# Reading a minibinder interface on a glycine cleavage H protein, one substitution at a time

The target is a probable glycine cleavage system H protein from Thermoproteota, or possibly one domain of it: MANVRGFNIPEDLHYDVKNHVWAKVLEDGTVKIGLDDVGQTLAKKILFVRIRKPGTKVPKGKALAVLESAKWTGPVPSPLSGEIVAVNEEIKKKPKLINEDPYGDGWIIILKPEKLKEDLKTLVTGEEALKAQEKDILERGIKKE

The starting design is a 78-residue minibinder: DEELREERERYERGERVHKILREGKVFDENDELNNKKALKQMRKIKSKKDLEFFFEVVEIEMDEETKREAEKILREAR

This is the structural model for those sequences.
Amino acid sequence: MANVRGFNIPEDLHYDVKNHVWAKVLEDGTVKIGLDDVGQTLAKKILFVRIRKPGTKVPKGKALAVLESAKWTGPVPSPLSGEIVAVNEEIKKKPKLINEDPYGDGWIIILKPEKLKEDLKTLVTGEEALKAQEKDILERGIKKE
Amino acid sequence: DEELREERERYERGERVHKILREGKVFDENDELNNKKALKQMRKIKSKKDLEFFFEVVEIEMDEETKREAEKILREAR
């Protein structure tokens, strides 16, 4: 797992870097989605998460979930258009899993993509993702503490 | 820079909407949505972008009748 300026950025995920959302294409063609390590740091301690229900169609850019910390409410914009087919019931009970394990138990939803190939072109992966994340971190002055 | 300005605006919107949600008691002490209080706050929000984000937050848990009224408020704000 690559480390960029103190943040963990797995190279095998697709990223919406501006919104700090990761996407993992699964073997069955569905896509697992969560908040990346930069995003969970910016959100601070997450107290509540509100997740759209399975069966909901979400266009790219629309919030698939909403996070609440002590003084802030923020969206998790979907990186892809599609239909939510599964939600992580455990983060509803323990929202800080998003902070503690953003790439594992902190996953948010699984999506059945509508336009997978087209939408993936708007995301970055591999070395390009590492470079884009580093640029974003430096430009925004983001620190992990 | 335009990207930094946009990020700052999105963050500040999150703070404003959070304050409206809490001060308006839109979610109760059990974290359950009060549909009538949500609509009351929507009618007061002046910024179109703040209103859109507020709705995006509350619609997740709104009942269908309230959602139809909320959508009407959004259309009239355009």
């Amino acid at each position: 797992m690559a480390n960029v300026r103190g943040f963990n950025i797995p190279e095998d995920l697709h990223y919406d870097v501006k919104n700090h959302v990761w996407a993992k294409v699964l073997e069955d063609g569905t896509v697992k989605i969560g908040l990346d390590d930069v995003g969970q740091t910016l959100a601070k301690k997450i107290l509540f998460v509100r997740i759209r229900k399975p069966g909901t169609k979400v266009p790219k850019g629309k919030a698939l979930a909403v996070l609440e910390s002590a003084k802030w409410t923020g969206p998790v914009p979907s990186p892809l258009s599609g239909e939510i087919v599964a939600v992580n019931e455990e983060i509803k009970k323990k929202p800080k899993l998003i902070n503690e394990d953003p790439y594992g138990d902190g996953w948010i939803i699984i999506l059945k993509p509508e336009k997978l190939k087209e939408d993936l072109k708007t995301l970055v992966t591999g070395e390009e993702a590492l470079k884009a994340q580093e640029k974003d971190i430096l430009e925004r002055g983001i620190k992990k503490e | 820079d335009e990207e930094l300005r946009e990020e700052r605006e999105r963050y500040e919107r999150g703070e404003r909407v959070h304050k409206i949600l809490r001060e308006g008691k839109v979610f109760d002490e059990n974290d359950e949505l009060n549909n009538k209080k949500a609509l009351k706050q929507m009618r007061k929000i002046k910024s179109k972008k703040d209103l859109e984000f507020f709705f995006e937050v509350v619609e997740i848990e709104m009942d269908e009748e309230t959602k139809r009224e909320a959508e009407k408020i959004l259309r009239e704000a355009r």

The site centres on the target's Ala70–Trp72 loop and the strand that follows, Thr73–Pro75. On one side lie strands bearing Phe48, Arg50 and Val66. On the other are helical residues, including Lys18, Leu42, Asp136, Glu139 and Arg140. The binder approaches with its first and third helices and nearby loops.

Every structure here, and every verdict on binding, comes from computation rather than measurement. Each design is built on and compared with the parent, meaning the best design so far.

## Y11R

Problem: Would Y11R disrupt binding to the target?

Solution: No, it is predicted to enhance binding. The binder's Tyr11, in the first helix, packs against the target's Trp72, whereas arginine only grazes that ring. These contacts do not explain the gain. Y11R is carried forward as the parent.

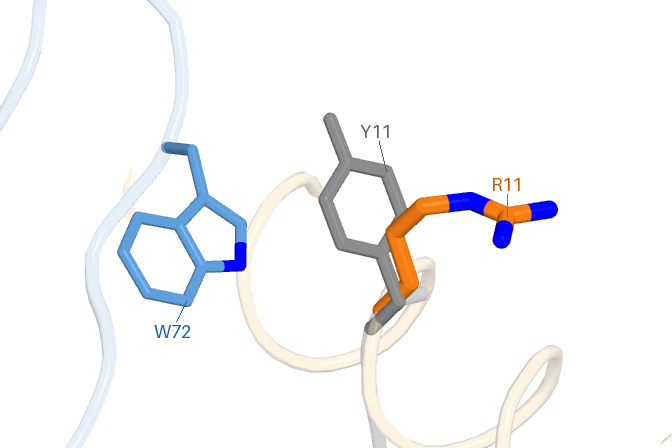
Y11R beside the target's Trp72, with the old side chain gray, the new one orange and target residues blue. In every panel, a dashed line is a polar contact in that particular model; the discussion ignores those that don't recur across predictions.

## F27I

Problem: What does F27I mean for binding?

Solution: Predicted binding is unaltered. The binder's loop residue Phe27 rests on the target's Arg50, which isoleucine hardly reaches. Aromatic rings pair well with arginine, but this one appears dispensable.

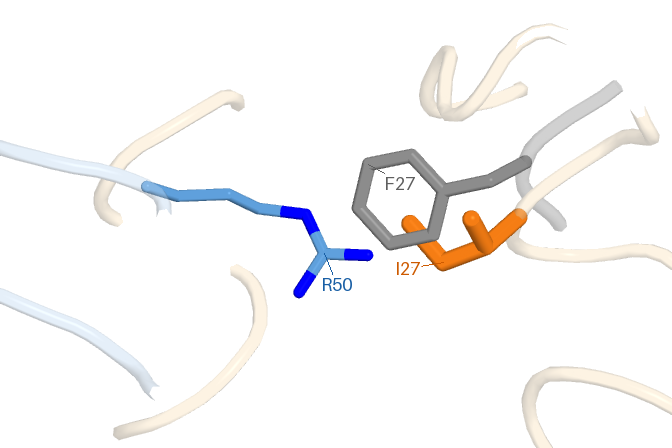
F27I and the target's Arg50.

## L4F+F27V

Problem: Does L4F+F27V do anything to binding at all?

Solution: Yes, it weakens modelled binding. In the first helix, Phe4 keeps leucine's contact with the target's Arg140 and adds Glu139. Val27 largely loses the target's Arg50, as does the binder's Ile60. Thinner packing around that arginine may matter, but neither substitution is isolated.

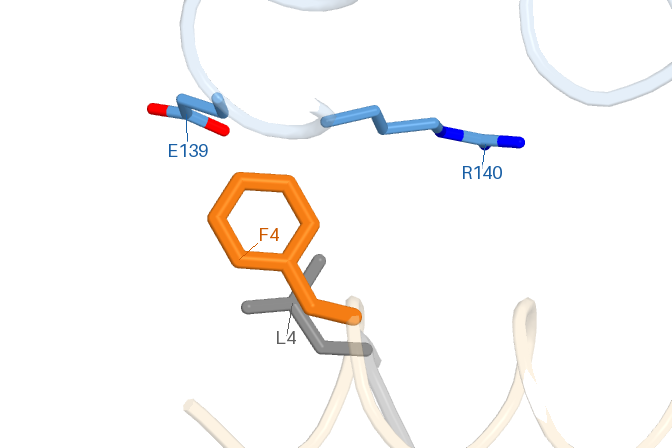
L4F with the target's Glu139 and Arg140.

## L4F+F27N

Problem: Is there any binding benefit from L4F+F27N?

Solution: No predicted benefit, and no harm. The binder's Phe4 now lies against the target's Glu139 instead of Arg140, and Asn27 just brushes Arg50. Phenylalanine at 4 can thus be tolerated, which hints that the previous loss involves Val27 or that particular pairing.

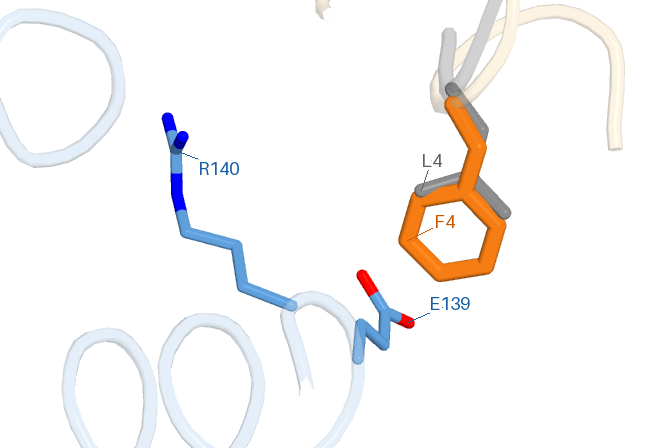
L4F near the target's Glu139 and Arg140.

## F53T

Problem: Would F53T disrupt binding?

Solution: Yes, the prediction is weaker binding. Phe53, in the binder's third helix, covers the target's Thr73, Gly74 and Pro75, while threonine makes no lasting contact. Glycine and proline offer a surface well suited to a flat ring, and threonine is probably too short to cover it.

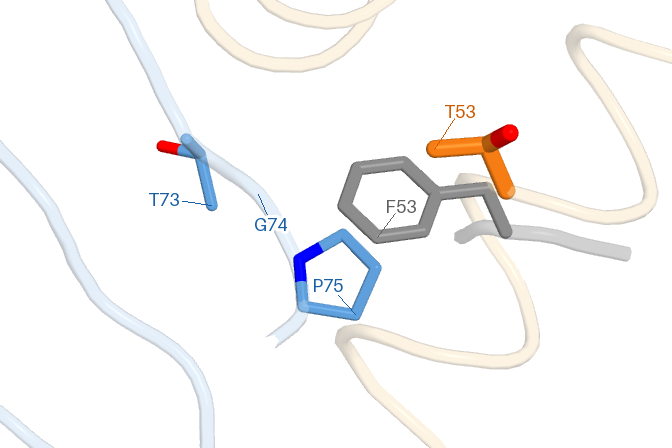
F53T with the target's Thr73, Gly74 and Pro75.

## E7P

Problem: How does binding fare with E7P?

Solution: Predicted binding is reduced. The binder's Glu7 packs and forms a salt bridge with the target's Arg140. Proline keeps only a glancing contact, and the binder's Leu4 also leaves Arg140. Lacking a backbone NH, proline may distort the first helix, so the lost charge need not be the cause.

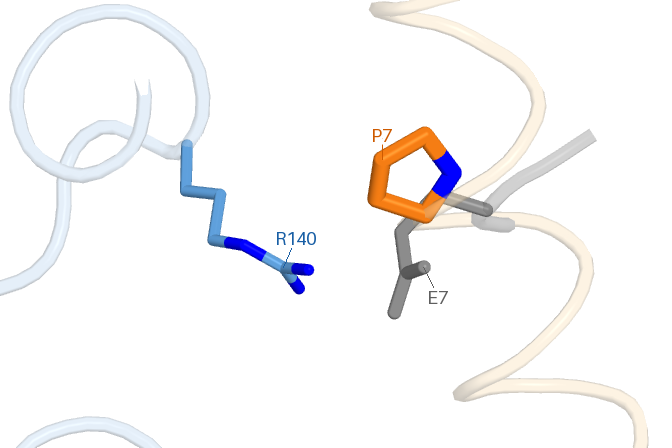
E7P and the target's Arg140.

## E59Q

Problem: Does E59Q change binding at all?

Solution: Not really, it is computed to be neutral. Glu59, late in the binder's third helix, forms salt bridges with the target's Arg52 and Lys62. Glutamine gives up both and skims Arg52 and Ala63. Such ion pairs may add little because water competes for the charges.

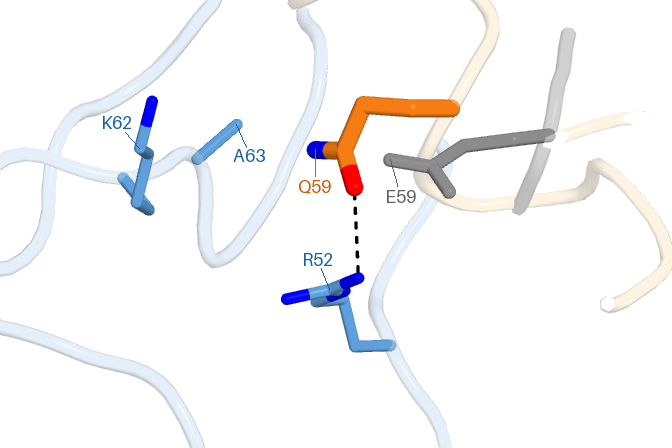
E59Q with the target's Arg52, Lys62 and Ala63.

## F27Y

Problem: Any binding benefit from F27Y?

Solution: None is predicted, nor any cost. The binder's Tyr27 sits against the target's Arg50 as phenylalanine does, and its hydroxyl gains no hydrogen bond to the target.

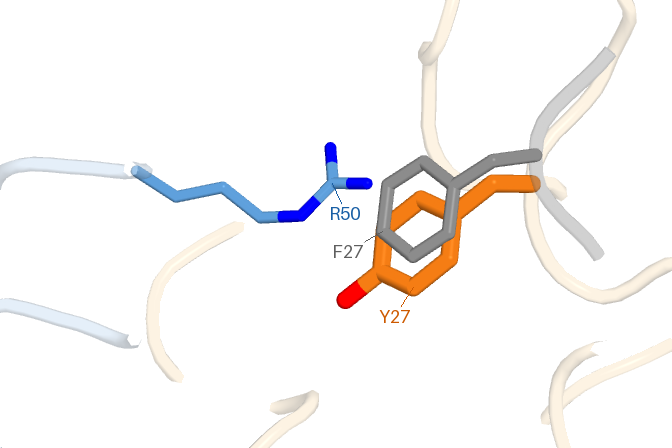
F27Y and the target's Arg50.

## L21I+E61H

Problem: Would L21I+E61H disrupt binding?

Solution: Yes, modelled binding suffers. In the binder's first helix, Leu21 packs on the target's Thr73, which the differently branched isoleucine scarcely meets. At loop position 61, histidine replaces glutamate's salt bridge to the target's Arg50 with simple packing. Either loss could be responsible.

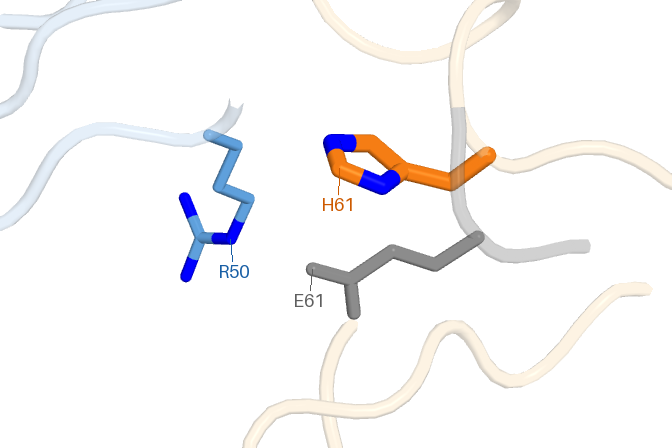
E61H and the target's Arg50.

## R10Y

Problem: What is the binding consequence of R10Y?

Solution: Binding is expected to stay the same. Arg10, in the binder's first helix, sits near the target's Lys18, another positive charge. Tyrosine removes that pairing but makes only faint contact with the target's Trp72 and Pro75, and the binder's Glu61 loses its salt bridge to Arg50.

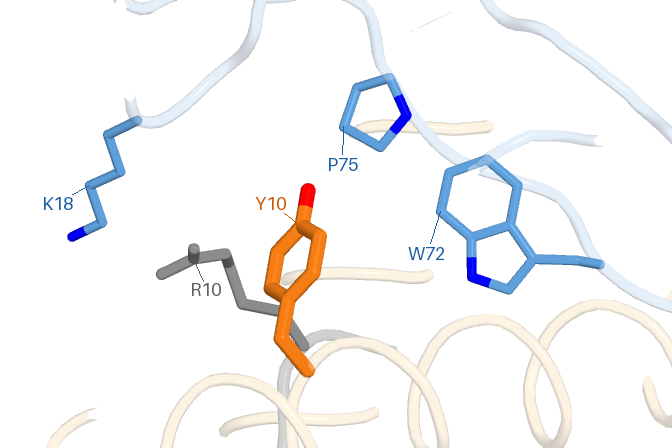
R10Y with the target's Lys18, Trp72 and Pro75.

## D31N+F53Y

Problem: Does D31N+F53Y do anything to binding?

Solution: Yes, it strengthens predicted binding. The binder's loop residue Asp31 forms a salt bridge with the target's Arg50 but lies close to the negative Glu68. Asparagine drops both charge interactions, keeps the packing on the target's Phe48, and hydrogen-bonds to Arg50 through its backbone.

The binder's Tyr53 still covers the target's Gly74 and Pro75 and now hydrogen-bonds to the Thr73 backbone. Relieved repulsion and an anchored ring are both plausible gains, though their shares cannot be separated. The parent becomes Y11R+D31N+F53Y.

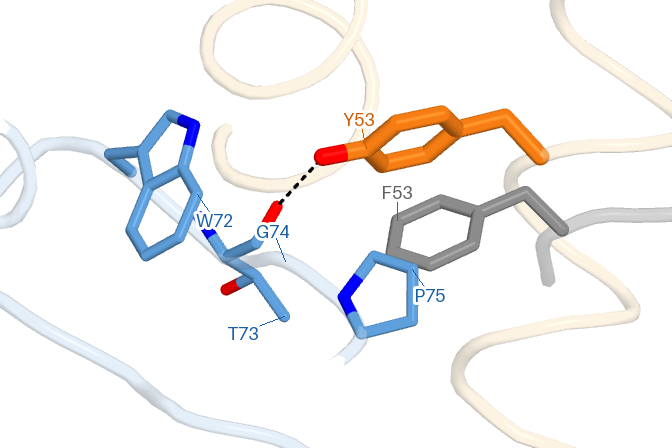
F53Y with the target's Trp72, Thr73, Gly74 and Pro75.

## S47D

Problem: Does S47D bring any binding benefit?

Solution: No benefit and no harm are predicted. Neither serine nor aspartate at this binder loop position keeps a contact with the target.

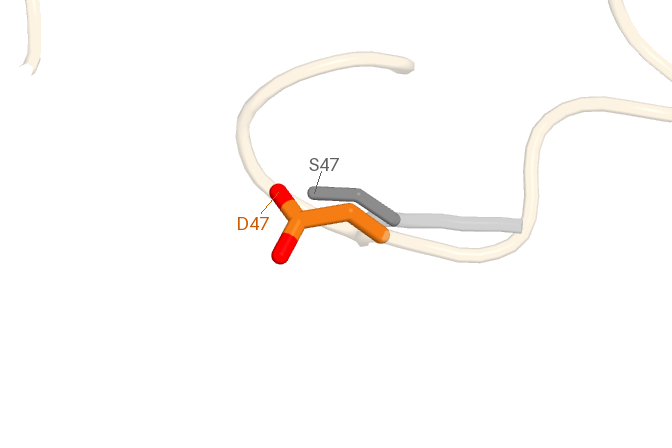
S47D, with no target residue near enough to draw.

## R11E+N31Y

Problem: Would R11E+N31Y disrupt binding?

Solution: Yes, binding is computed to fall. In this parent, the binder's Arg11 packs on the target's Trp72 and hydrogen-bonds to the Leu42 backbone. Glutamate cannot donate that bond and only grazes Trp72. Tyr31 keeps the target's Phe48 but loses the backbone bond to Arg50, and the binder's His18 loses its bond to the Trp72 backbone. Fewer hydrogen bonds may explain the drop, with neither substitution singled out.

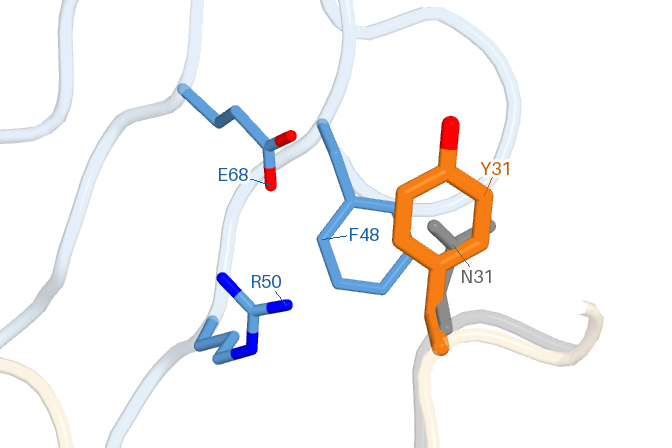
N31Y with the target's Phe48, Arg50 and Glu68.

## E7R

Problem: What does E7R do to binding?

Solution: Modelled binding is unaltered. The binder's Glu7 pairs with the target's Arg140 but sits near Asp136. Arginine reverses this, bridging to Asp136 and Glu139 while lying against the like-charged Arg140. On this mixed patch, either charge seems to meet both a partner and a penalty.

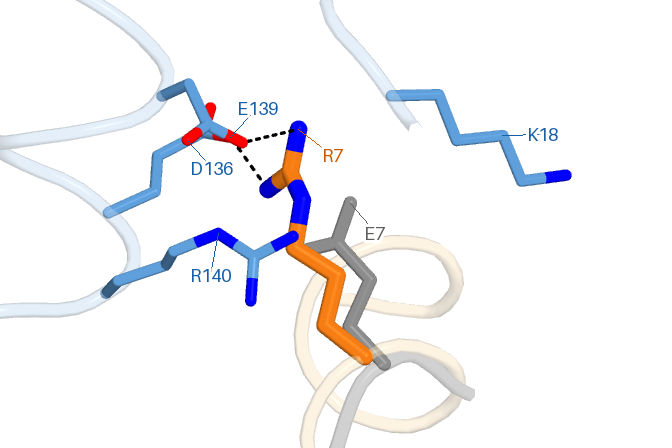
E7R with the target's Lys18, Asp136, Glu139 and Arg140.

## N31Q

Problem: Does N31Q affect binding at all?

Solution: Not really, the prediction is neutral. The binder's Gln31 keeps the packing on the target's Phe48 and still hydrogen-bonds to Arg50, though no longer through its backbone. Either neutral amide appears to fit.

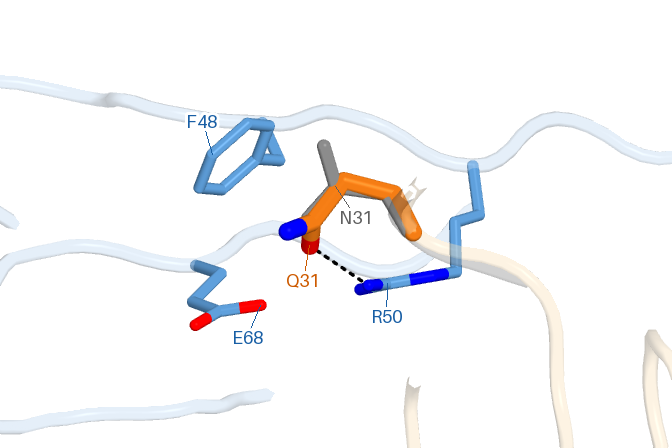
N31Q with the target's Phe48, Arg50 and Glu68.

## E15Q

Problem: Any binding benefit from E15Q?

Solution: No gain or loss is expected. Glu15, in the binder's first helix, leans on the target's Trp72, while glutamine lightly touches Lys71 and Trp72. Neither the charge nor that packing seems essential.

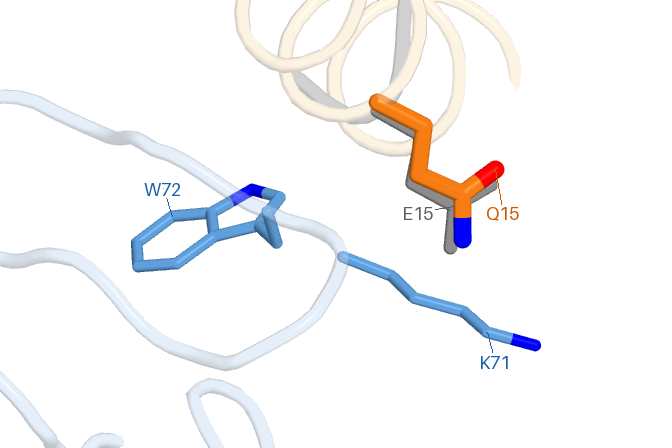
E15Q with the target's Lys71 and Trp72.

## G14A

Problem: Would G14A disrupt binding?

Solution: Yes, predicted binding is weaker. Gly14, in the binder's first helix, makes a backbone-to-backbone hydrogen bond with the target's Thr73. Alanine packs on Trp72 instead, and that bond disappears. The binder's Glu15 also loses its packing on Trp72, and His18 its bond to the Trp72 backbone. Even one methyl group probably holds the helix too far away.

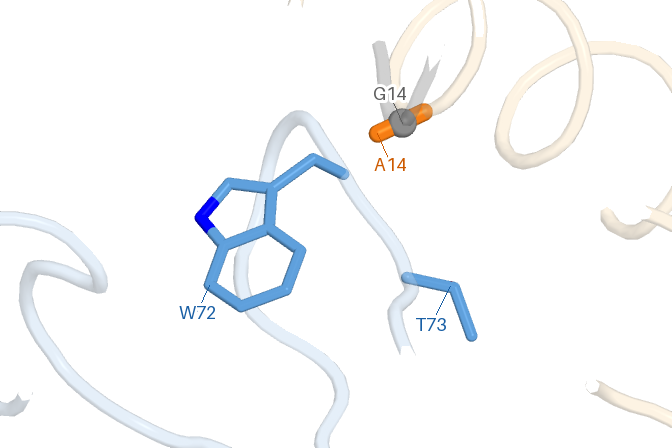
G14A with the target's Trp72 and Thr73.

## E7W

Problem: How does binding respond to E7W?

Solution: Computed binding is unchanged. The binder's Trp7 trades glutamate's charge interactions for packing on the target's Leu42, Arg140 and Ile142. Since position 7 accepts an acid, a base or an aromatic ring, the earlier loss with proline more likely reflects its backbone.

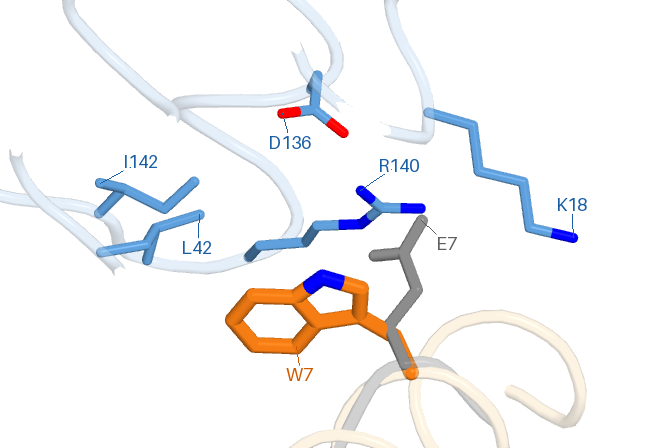
E7W with the target's Lys18, Leu42, Asp136, Arg140 and Ile142.

## L4R

Problem: Does L4R do anything to binding?

Solution: Not really, it is predicted to be neutral. The binder's Leu4 only skims the target's Glu139 and Arg140 in this parent, and arginine brushes Glu139 without forming a salt bridge.

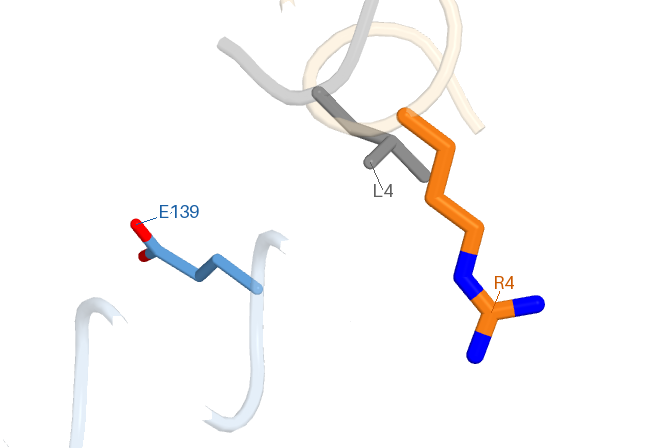
L4R near the target's Glu139, with the old binder overlaid on the new pose.

## Y11R+D31N+F53Y

The best design overall carries these three substitutions. It is predicted to bind far better than the starting design, with a confidently modelled interface.

Its sequence is: DEELREERERRERGERVHKILREGKVFDENNELNNKKALKQMRKIKSKKDLEYFFEVVEIEMDEETKREAEKILREAR

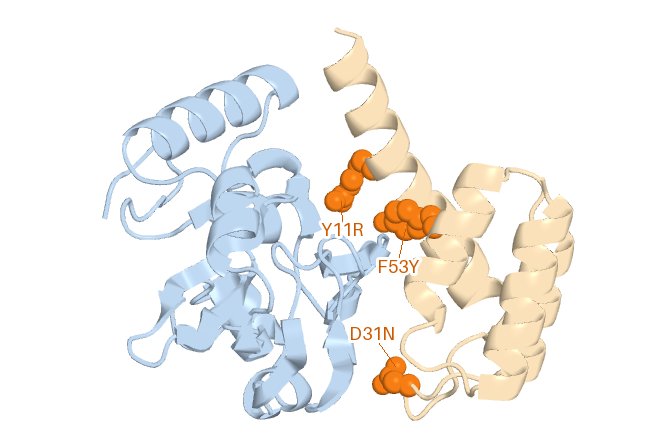
The whole final complex, with the target pale blue, the binder pale orange and side chains that differ from the start as orange spheres.

## What this target wants

The predictions favor a close fit against the target's Ala70–Pro75 stretch, including hydrogen bonds to its backbone. On the binder, that means glycine at 14 and an aromatic ring at 53, with tyrosine in the best design. They also favor arginine at 11, reaching the target's Leu42 backbone, and a neutral amide at 31 beside Phe48 and Arg50, although Asn31 improves the design only in a pairing with Tyr53.

The binder's His18 hydrogen-bonds to the target's Ala70, Trp72 and Thr73, while the hydrophobic Val57 and Ile60 pack around Val66. All three look central but are never varied. Leu21 and Glu61 are worth keeping, since replacing them together lowers predicted binding.

Binder positions 4, 7, 10, 15, 27, 47 and 59 tolerate some change without predicted gain. The models argue against proline at 7, even a methyl group at 14, a small side chain at 53, and the pairs L4F+F27V and R11E+N31Y.